Substitutions in a minibinder against a PadR-family transcription regulator

The target was the transcription regulator PadR N-terminal domain-containing protein from Erysipelotrichaceae.

Target sequence: MPKKDHSKKNAFFKLELLVLSALRRQDYYGYEISGIIREHTHGMFDIKDGVLYPLLYRLEQSGYISSFTRTVRNRKRVYYHLESKGISYLDQLIVEYQSRISIIDEFIQWSKQGIEADQPK

Starting binder sequence: GKVSQEFIEDFAELAGISVEEAKALLDKQSPEMLAYAMAFIAFAWDMPVEPSKERIQKFKEELLKGMKESPVYSEELAELISKALDRLLAQ

Computed backbone of the complex, before any changes:
Amino acid sequence: MPKKDHSKKNAFFKLELLVLSALRRQDYYGYEISGIIREHTHGMFDIKDGVLYPLLYRLEQSGYISSFTRTVRNRKRVYYHLESKGISYLDQLIVEYQSRISIIDEFIQWSKQGIEADQPK
Amino acid sequence: GKVSQEFIEDFAELAGISVEEAKALLDKQSPEMLAYAMAFIAFAWDMPVEPSKERIQKFKEELLKGMKESPVYSEELAELISKALDRLLAQ
Repeated sequence: MPKKDHSKKNAFFKLELLVLSALRRQDYYGYEISGIIREHTHGMFDIKDGVLYPLLYRLEQSGYISSFTRTVRNRKRVYYHLESKGISYLDQLIVEYQSRISIIDEFIQWSKQGIEADQPK
Repeated sequence: GKVSQEFIEDFAELAGISVEEAKALLDKQSPEMLAYAMAFIAFAWDMPVEPSKERIQKFKEELLKGMKESPVYSEELAELISKALDRLLAQ
């Protein structure tokens, strides 16, 4: 019997890296966050609303962000604020990401050394 | 405890059910399912004056997929959220 597909692959980085980085710049209302990320990553990352909103709630429950409401043109809007605990977590995520980049760069350099060694001068 | 009165009231309003029905449903939900209920509330409140029906449809599909993939999936909660989002799409 085949195993359950738990193929949610090891992400190169966690999505909260992008979300918390955006909130480090300023408070945003939730509807804006995916657009801010898409624009500043040149379309490379487009976080789906159905993934973003549950993530925002979990980040709040962990104390990494807080939420508050504002009334804008008679509409209730939920804004998010990065808390000090969330800044510490973001710094940890950044270090983890940079470590992975360094390891991959090292591997790429190893692969190039093999090619250069085999080529005629 | 688990769910604030404001959360219950917001859910009841958006889902089109009584506060008593919302409380009964939400009080029995896992923390993971409550995250999806709150996601629904936040998205519904955050929608712009002229919301994109495409964005609402995508949110519905994405949210329901995430819920169904959970080992603590609540079909009752998912059906109620789906119905509420369909009403928004019909406007």

All structures and effects on binding were computed, and none was measured by experiment.

The first design made the substitution E62->I in the starting binder, which served as the reference. Its predicted affinity sank below that of the reference. Binder E62, in helix 4, had rested against target K48 and G50 and hydrogen bonded to the backbone of D49 and G50. Isoleucine has no polar side-chain atoms to make such bonds, which may explain the decline, although the variant could not be placed reliably on the target.

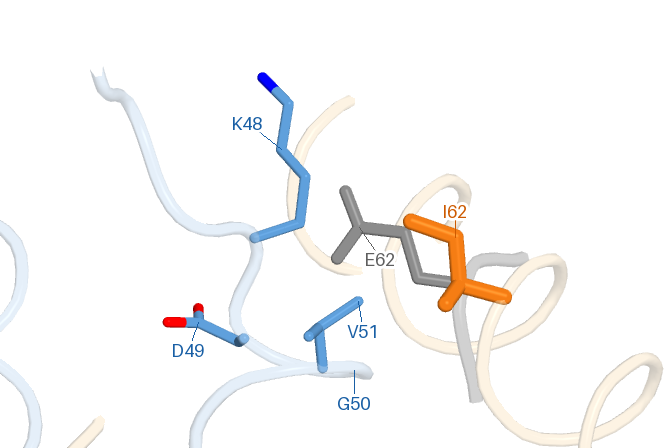
E62->I beside target K48, D49, G50 and V51, with the old side chain in gray, the new one in orange and target residues in blue. Here and below, any dashes link polar atoms that lie close in one sampled model; the discussion ignores those that don't recur across predictions.

The A42->S design was compared with the reference, and its predicted binding was judged about equivalent. At this position in binder helix 3, both alanine and serine lay against target Y53. The site seemed to have room for a hydroxyl but to gain nothing from it, and alanine was retained.

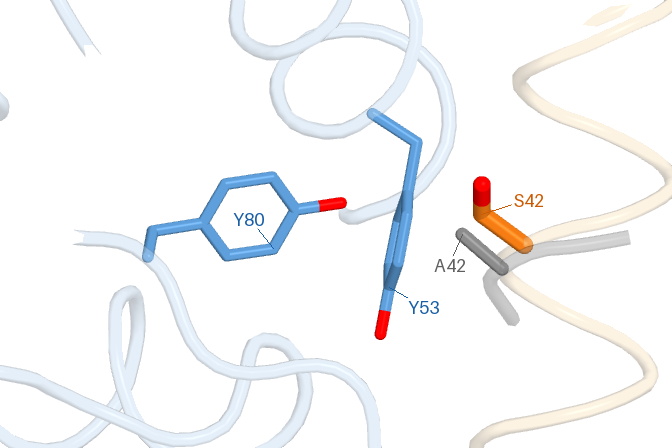
A42->S with target Y53 and Y80.

Under E62->Q/L63->H, interaction with the target was predicted to be disfavoured. In the reference, binder E62 bonded to the target backbone at D49 and G50, while its helix 4 neighbour L63 covered target G50 and P54. Glutamine keeps the length of glutamate without the charge, and histidine brings a polar ring to a largely nonpolar contact. Either could have been costly, and no dependable model of the complex emerged.

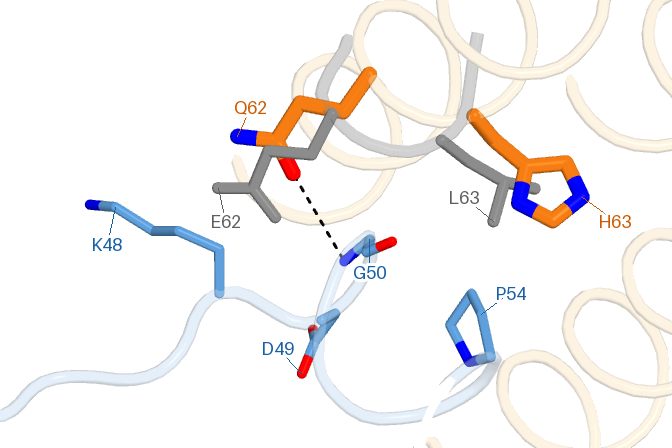
E62->Q/L63->H with target K48, D49, G50 and P54.

If the binder took on R55->V/F59->H, its engagement with the target was expected to be impaired. From helix 4, binder R55 had formed a salt bridge with target D49 and lain along target Y31, hydrogen bonding to its side chain and backbone. Binder F59 had covered target D49 and G50. The variant's position was uncertain, but valine lacks the reach and charge of arginine, and histidine is more polar than phenylalanine. The cost could not be divided between them.

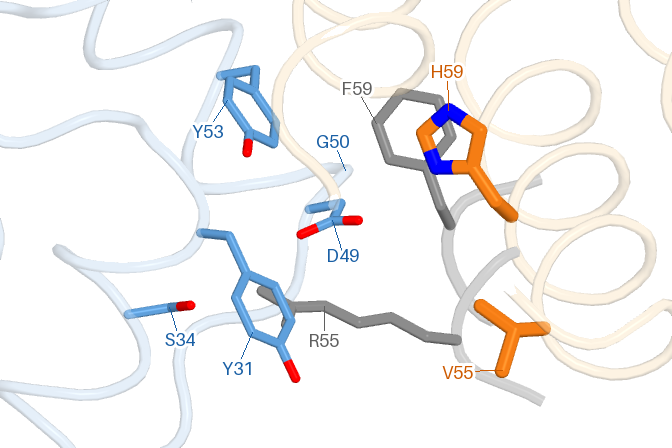
R55->V/F59->H with target Y31, S34, D49, G50 and Y53.

When A35->L/A39->D was introduced into the reference, modelled binding declined. Both alanines belonged to binder helix 3, with A35 against target Y57 and A39 against target Y53 and P54. Leucine might have crowded this close approach, or aspartate might have buried a charge against the two rings. Without a trustworthy structure or a design separating the substitutions, both explanations stayed open.

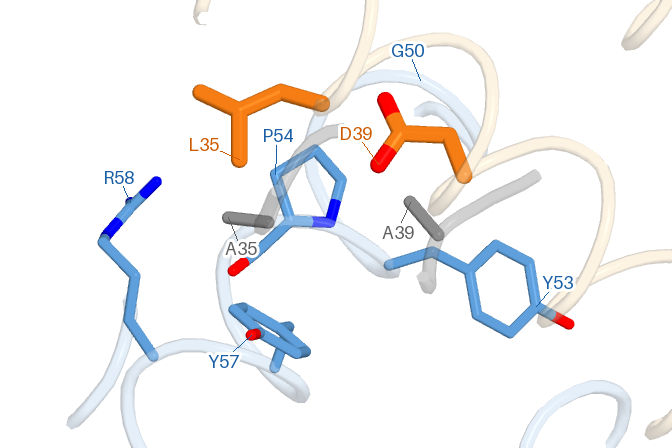
A35->L/A39->D with target G50, Y53, P54, Y57 and R58.

The binder bearing E62->H was predicted to stick to the target worse than the reference, and its binding geometry was unresolved. Histidine can form hydrogen bonds, but its ring probably could not meet the backbone of target D49 and G50 as glutamate had. Together with the isoleucine and glutamine designs, this suggested a need for the carboxylate, which suits the exposed backbone amides at the start of a helix.

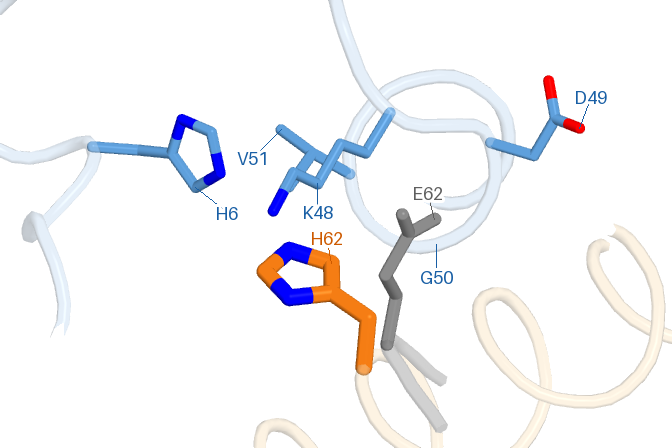
E62->H with target H6, K48, D49, G50 and V51.

The computed affinity of the A39->G design rose above that of the reference. In helix 3, binder A39 had pressed on target Y53 and P54, whereas glycine only grazed them. Elsewhere, binder A35 gained contact with target R58, and binder E6 lost its salt bridge to target K76. Glycine usually costs helix stability, but removing the methyl group may have let this helix settle better on the target, a reading that also fitted the design containing the larger aspartate. This design became the reference.

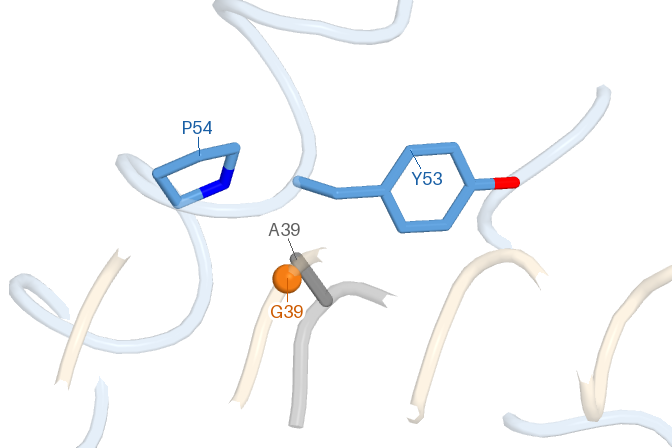
A39->G with target Y53 and P54.

The Y36->E/R55->Q design was assessed against the new reference, and its predicted binding was judged far worse. Binder Y36, in helix 3, had leaned on target P54, while binder R55 lay on target Y31 and paired with D49. The substitutions removed both an aromatic partner for the proline and a positive partner for the aspartate, and no reliable complex was obtained. Both designs that replaced R55 had now fallen behind, though neither changed it alone.

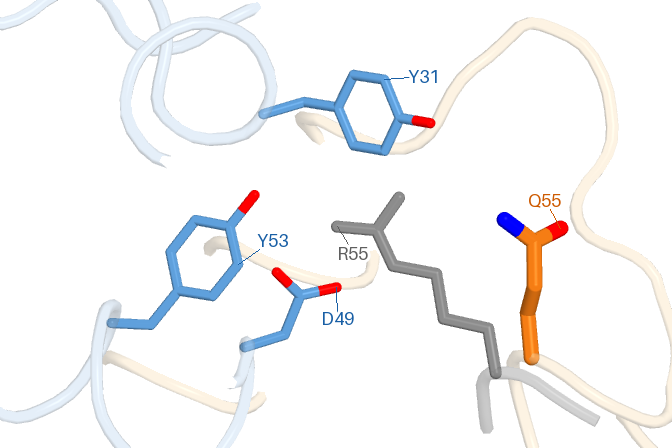
R55->Q with target Y31, D49 and Y53.

Under L63->F, the modelled interaction with the target was disfavoured. Phenylalanine in binder helix 4 touched target G50 and P54 just as leucine had, so the contacts did not explain the result. The larger, more rigid ring may simply have fitted less comfortably.

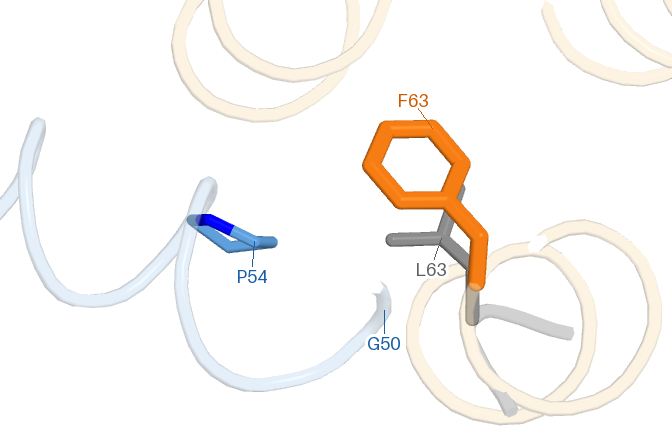
L63->F with target G50 and P54.

If the binder took on M38->E, its engagement was predicted to be impaired. Both side chains reached from helix 3 to target Y57, but binder V49 lost contact with target R75 in the variant. Methionine is flexible, nonpolar and well suited to an aromatic surface, whereas a carboxylate there probably gave up water without gaining a charged partner.

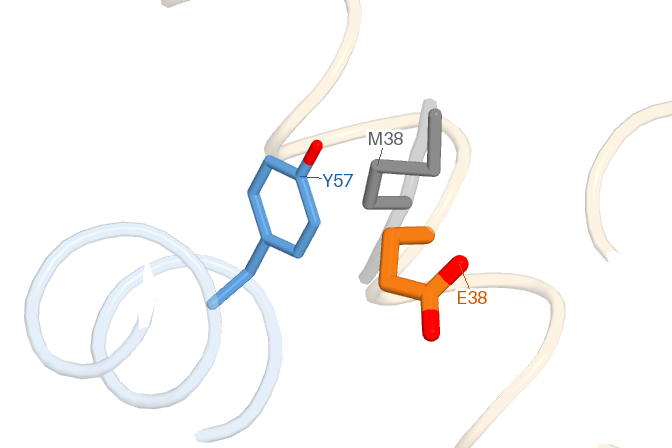
M38->E with target Y57.

When L63->H was introduced alone into the reference, computed binding declined. Histidine stayed against target P54 but no longer reached G50. Binder D46 gained a backbone hydrogen bond to target R77, while binder A35 lost contact with target R58. With both a polar and a nonpolar ring doing worse, this helix 4 position appeared to prefer the aliphatic shape of leucine.

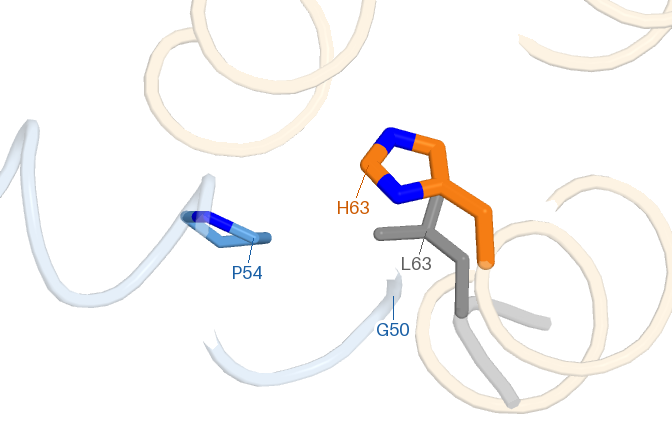
L63->H with target G50 and P54.

The binder bearing F43->L was expected to stick to the target far worse than the reference. Binder F43, in helix 3, had rested against target D49 and Y53, and the leucine variant could not be positioned with confidence. Since leucine is also hydrophobic, the large loss suggested that the size and flat aromatic face of phenylalanine mattered beside the target's tyrosine.

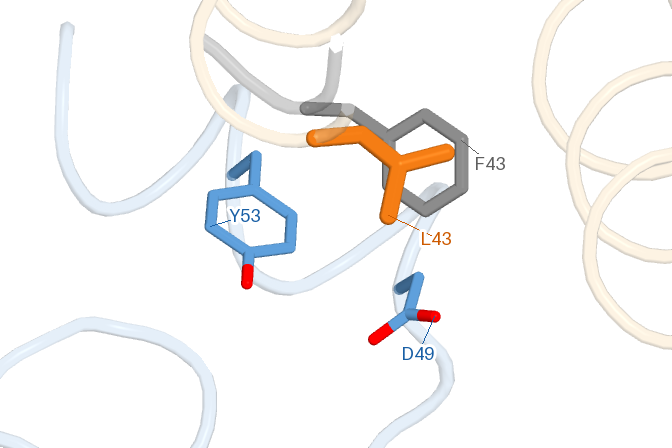
F43->L with target D49 and Y53.

The predicted affinity of the P48->L design rose far above that of the reference. Near the end of helix 3, binder P48 had scarcely reached target R75, whereas leucine lay against it. Binder F7 also gained contact with target Y57, binder D10 formed a salt bridge with target K76, and binder A42 met target V78. Proline restricts the backbone and lacks an amide hydrogen, so replacing it may have allowed a better fit well beyond this position. The design, now carrying A39->G/P48->L, became the reference.

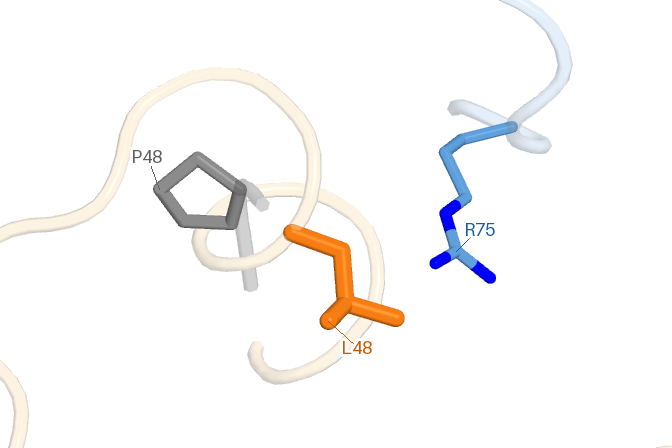
P48->L with target R75.

The F7->W design was compared with this reference, and its modelled binding was judged about equivalent. In binder helix 1, phenylalanine had touched target Y57, while tryptophan met target V78. Binder A35 shifted from target Y57 to P54, binder D10 settled against target K76, and binder R55 gained a hydrogen bond to target S34. The gains and losses apparently balanced, and the substitution was not carried forward.

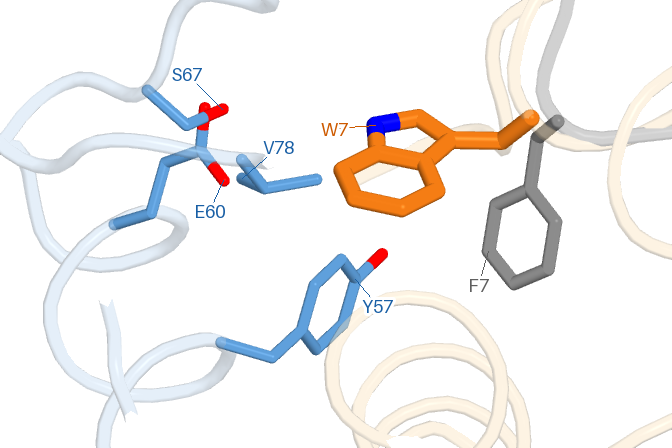
F7->W with target Y57, E60, S67 and V78.

Under D46->F, interaction with the target was predicted to be strongly disfavoured. Binder D46, in helix 3, had nestled against target Y29 and Y53, with a hydrogen bond to Y53 and a salt bridge to target R77. The variant gave no credible bound arrangement. Despite its aromatic lining, this site seemed to call for a small charged group, and phenylalanine added bulk while offering neither polar interaction.

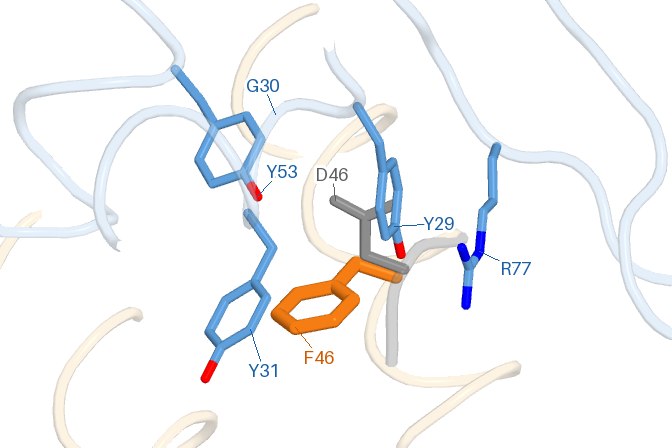
D46->F with target Y29, G30, Y31, Y53 and R77.

If the binder took on F7->Q/I41->R, its engagement was expected to be enhanced. Binder F7 had lain on target Y57, while glutamine only brushed Y57 and E60. In helix 3, binder I41 had made no lasting target contact, and arginine lightly touched target T69 and V78. The firmer gains lay elsewhere: binder K2 made a backbone hydrogen bond to target Y57, and binder E6 rested on and hydrogen bonded to target T69. The polar pair may have helped the binder's N-terminal end settle, but neither substitution could be credited alone. Both were carried into the reference.

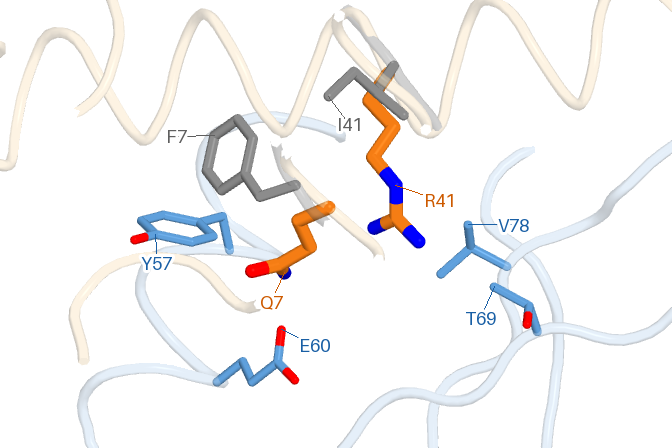
F7->Q/I41->R with target Y57, E60, T69 and V78.

When M47->V/L48->E was introduced into the reference, predicted binding held roughly steady. At binder position 47, late in helix 3, both side chains only skimmed target Y31. Binder E48 kept the backbone hydrogen bond to target R75 but lost leucine's packing there. Binder R41 gained a hydrogen bond to target T69, and binder L63 contacted target G50. Against this, binder E6 no longer rested on target T69, and hydrogen bonds from binder E50 to target Y29 and binder R55 to target Y31 disappeared. The tolerance of glutamate suggested that the earlier gain at position 48 owed more to removing proline than to adding leucine. The reference was left unchanged.

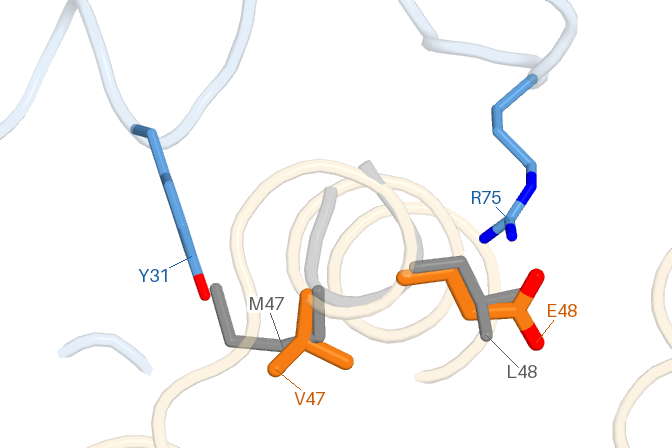
M47->V/L48->E with target Y31 and R75.

The best design overall carried F7->Q/A39->G/I41->R/P48->L. It was predicted to bind far better than the start, and its interface was modelled with confidence.

Final binder sequence: GKVSQEQIEDFAELAGISVEEAKALLDKQSPEMLAYAMGFRAFAWDMLVEPSKERIQKFKEELLKGMKESPVYSEELAELISKALDRLLAQ

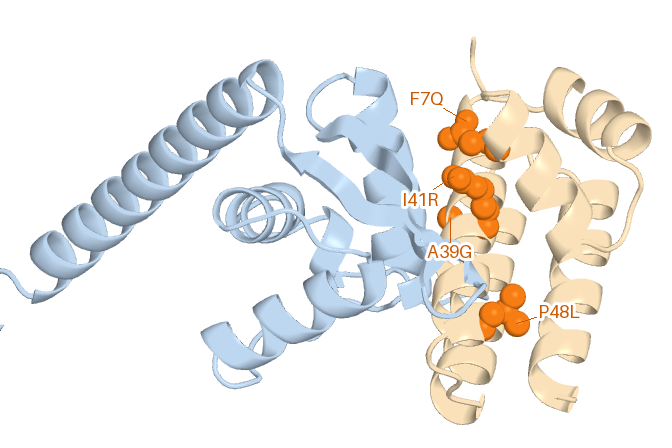
The whole final complex, with the target in pale blue, the binder in pale orange and the side chains that differ from the start as orange spheres.

The predictions favoured a binder that used helices 3 and 4 to cover the target's tyrosine-rich surface and meet the polar groups around it. Single substitutions gave the clearest support to an aromatic ring at binder position 43 against target Y53, an aspartate at binder 46 reaching target Y53 and R77, and a glutamate at binder 62 for the target backbone at D49 and G50. They also favoured methionine at binder 38 on target Y57 and leucine at binder 63 on target P54. Paired substitutions gave less certain support to binder R55 opposite target D49 and to the binder's aromatic Y36 and F59.

On the binder, the predictions further favoured glycine at 39, leucine or perhaps another residue free of proline's constraint at 48, and glutamine at 7 together with arginine at 41. Position 42 tolerated serine, and position 47 accepted valine within a pair. The changes to avoid were loss of the carboxylate at 46 or 62, loss of the ring at 43, a ring at 63, a negative charge at 38 and, probably, added bulk or charge at 39.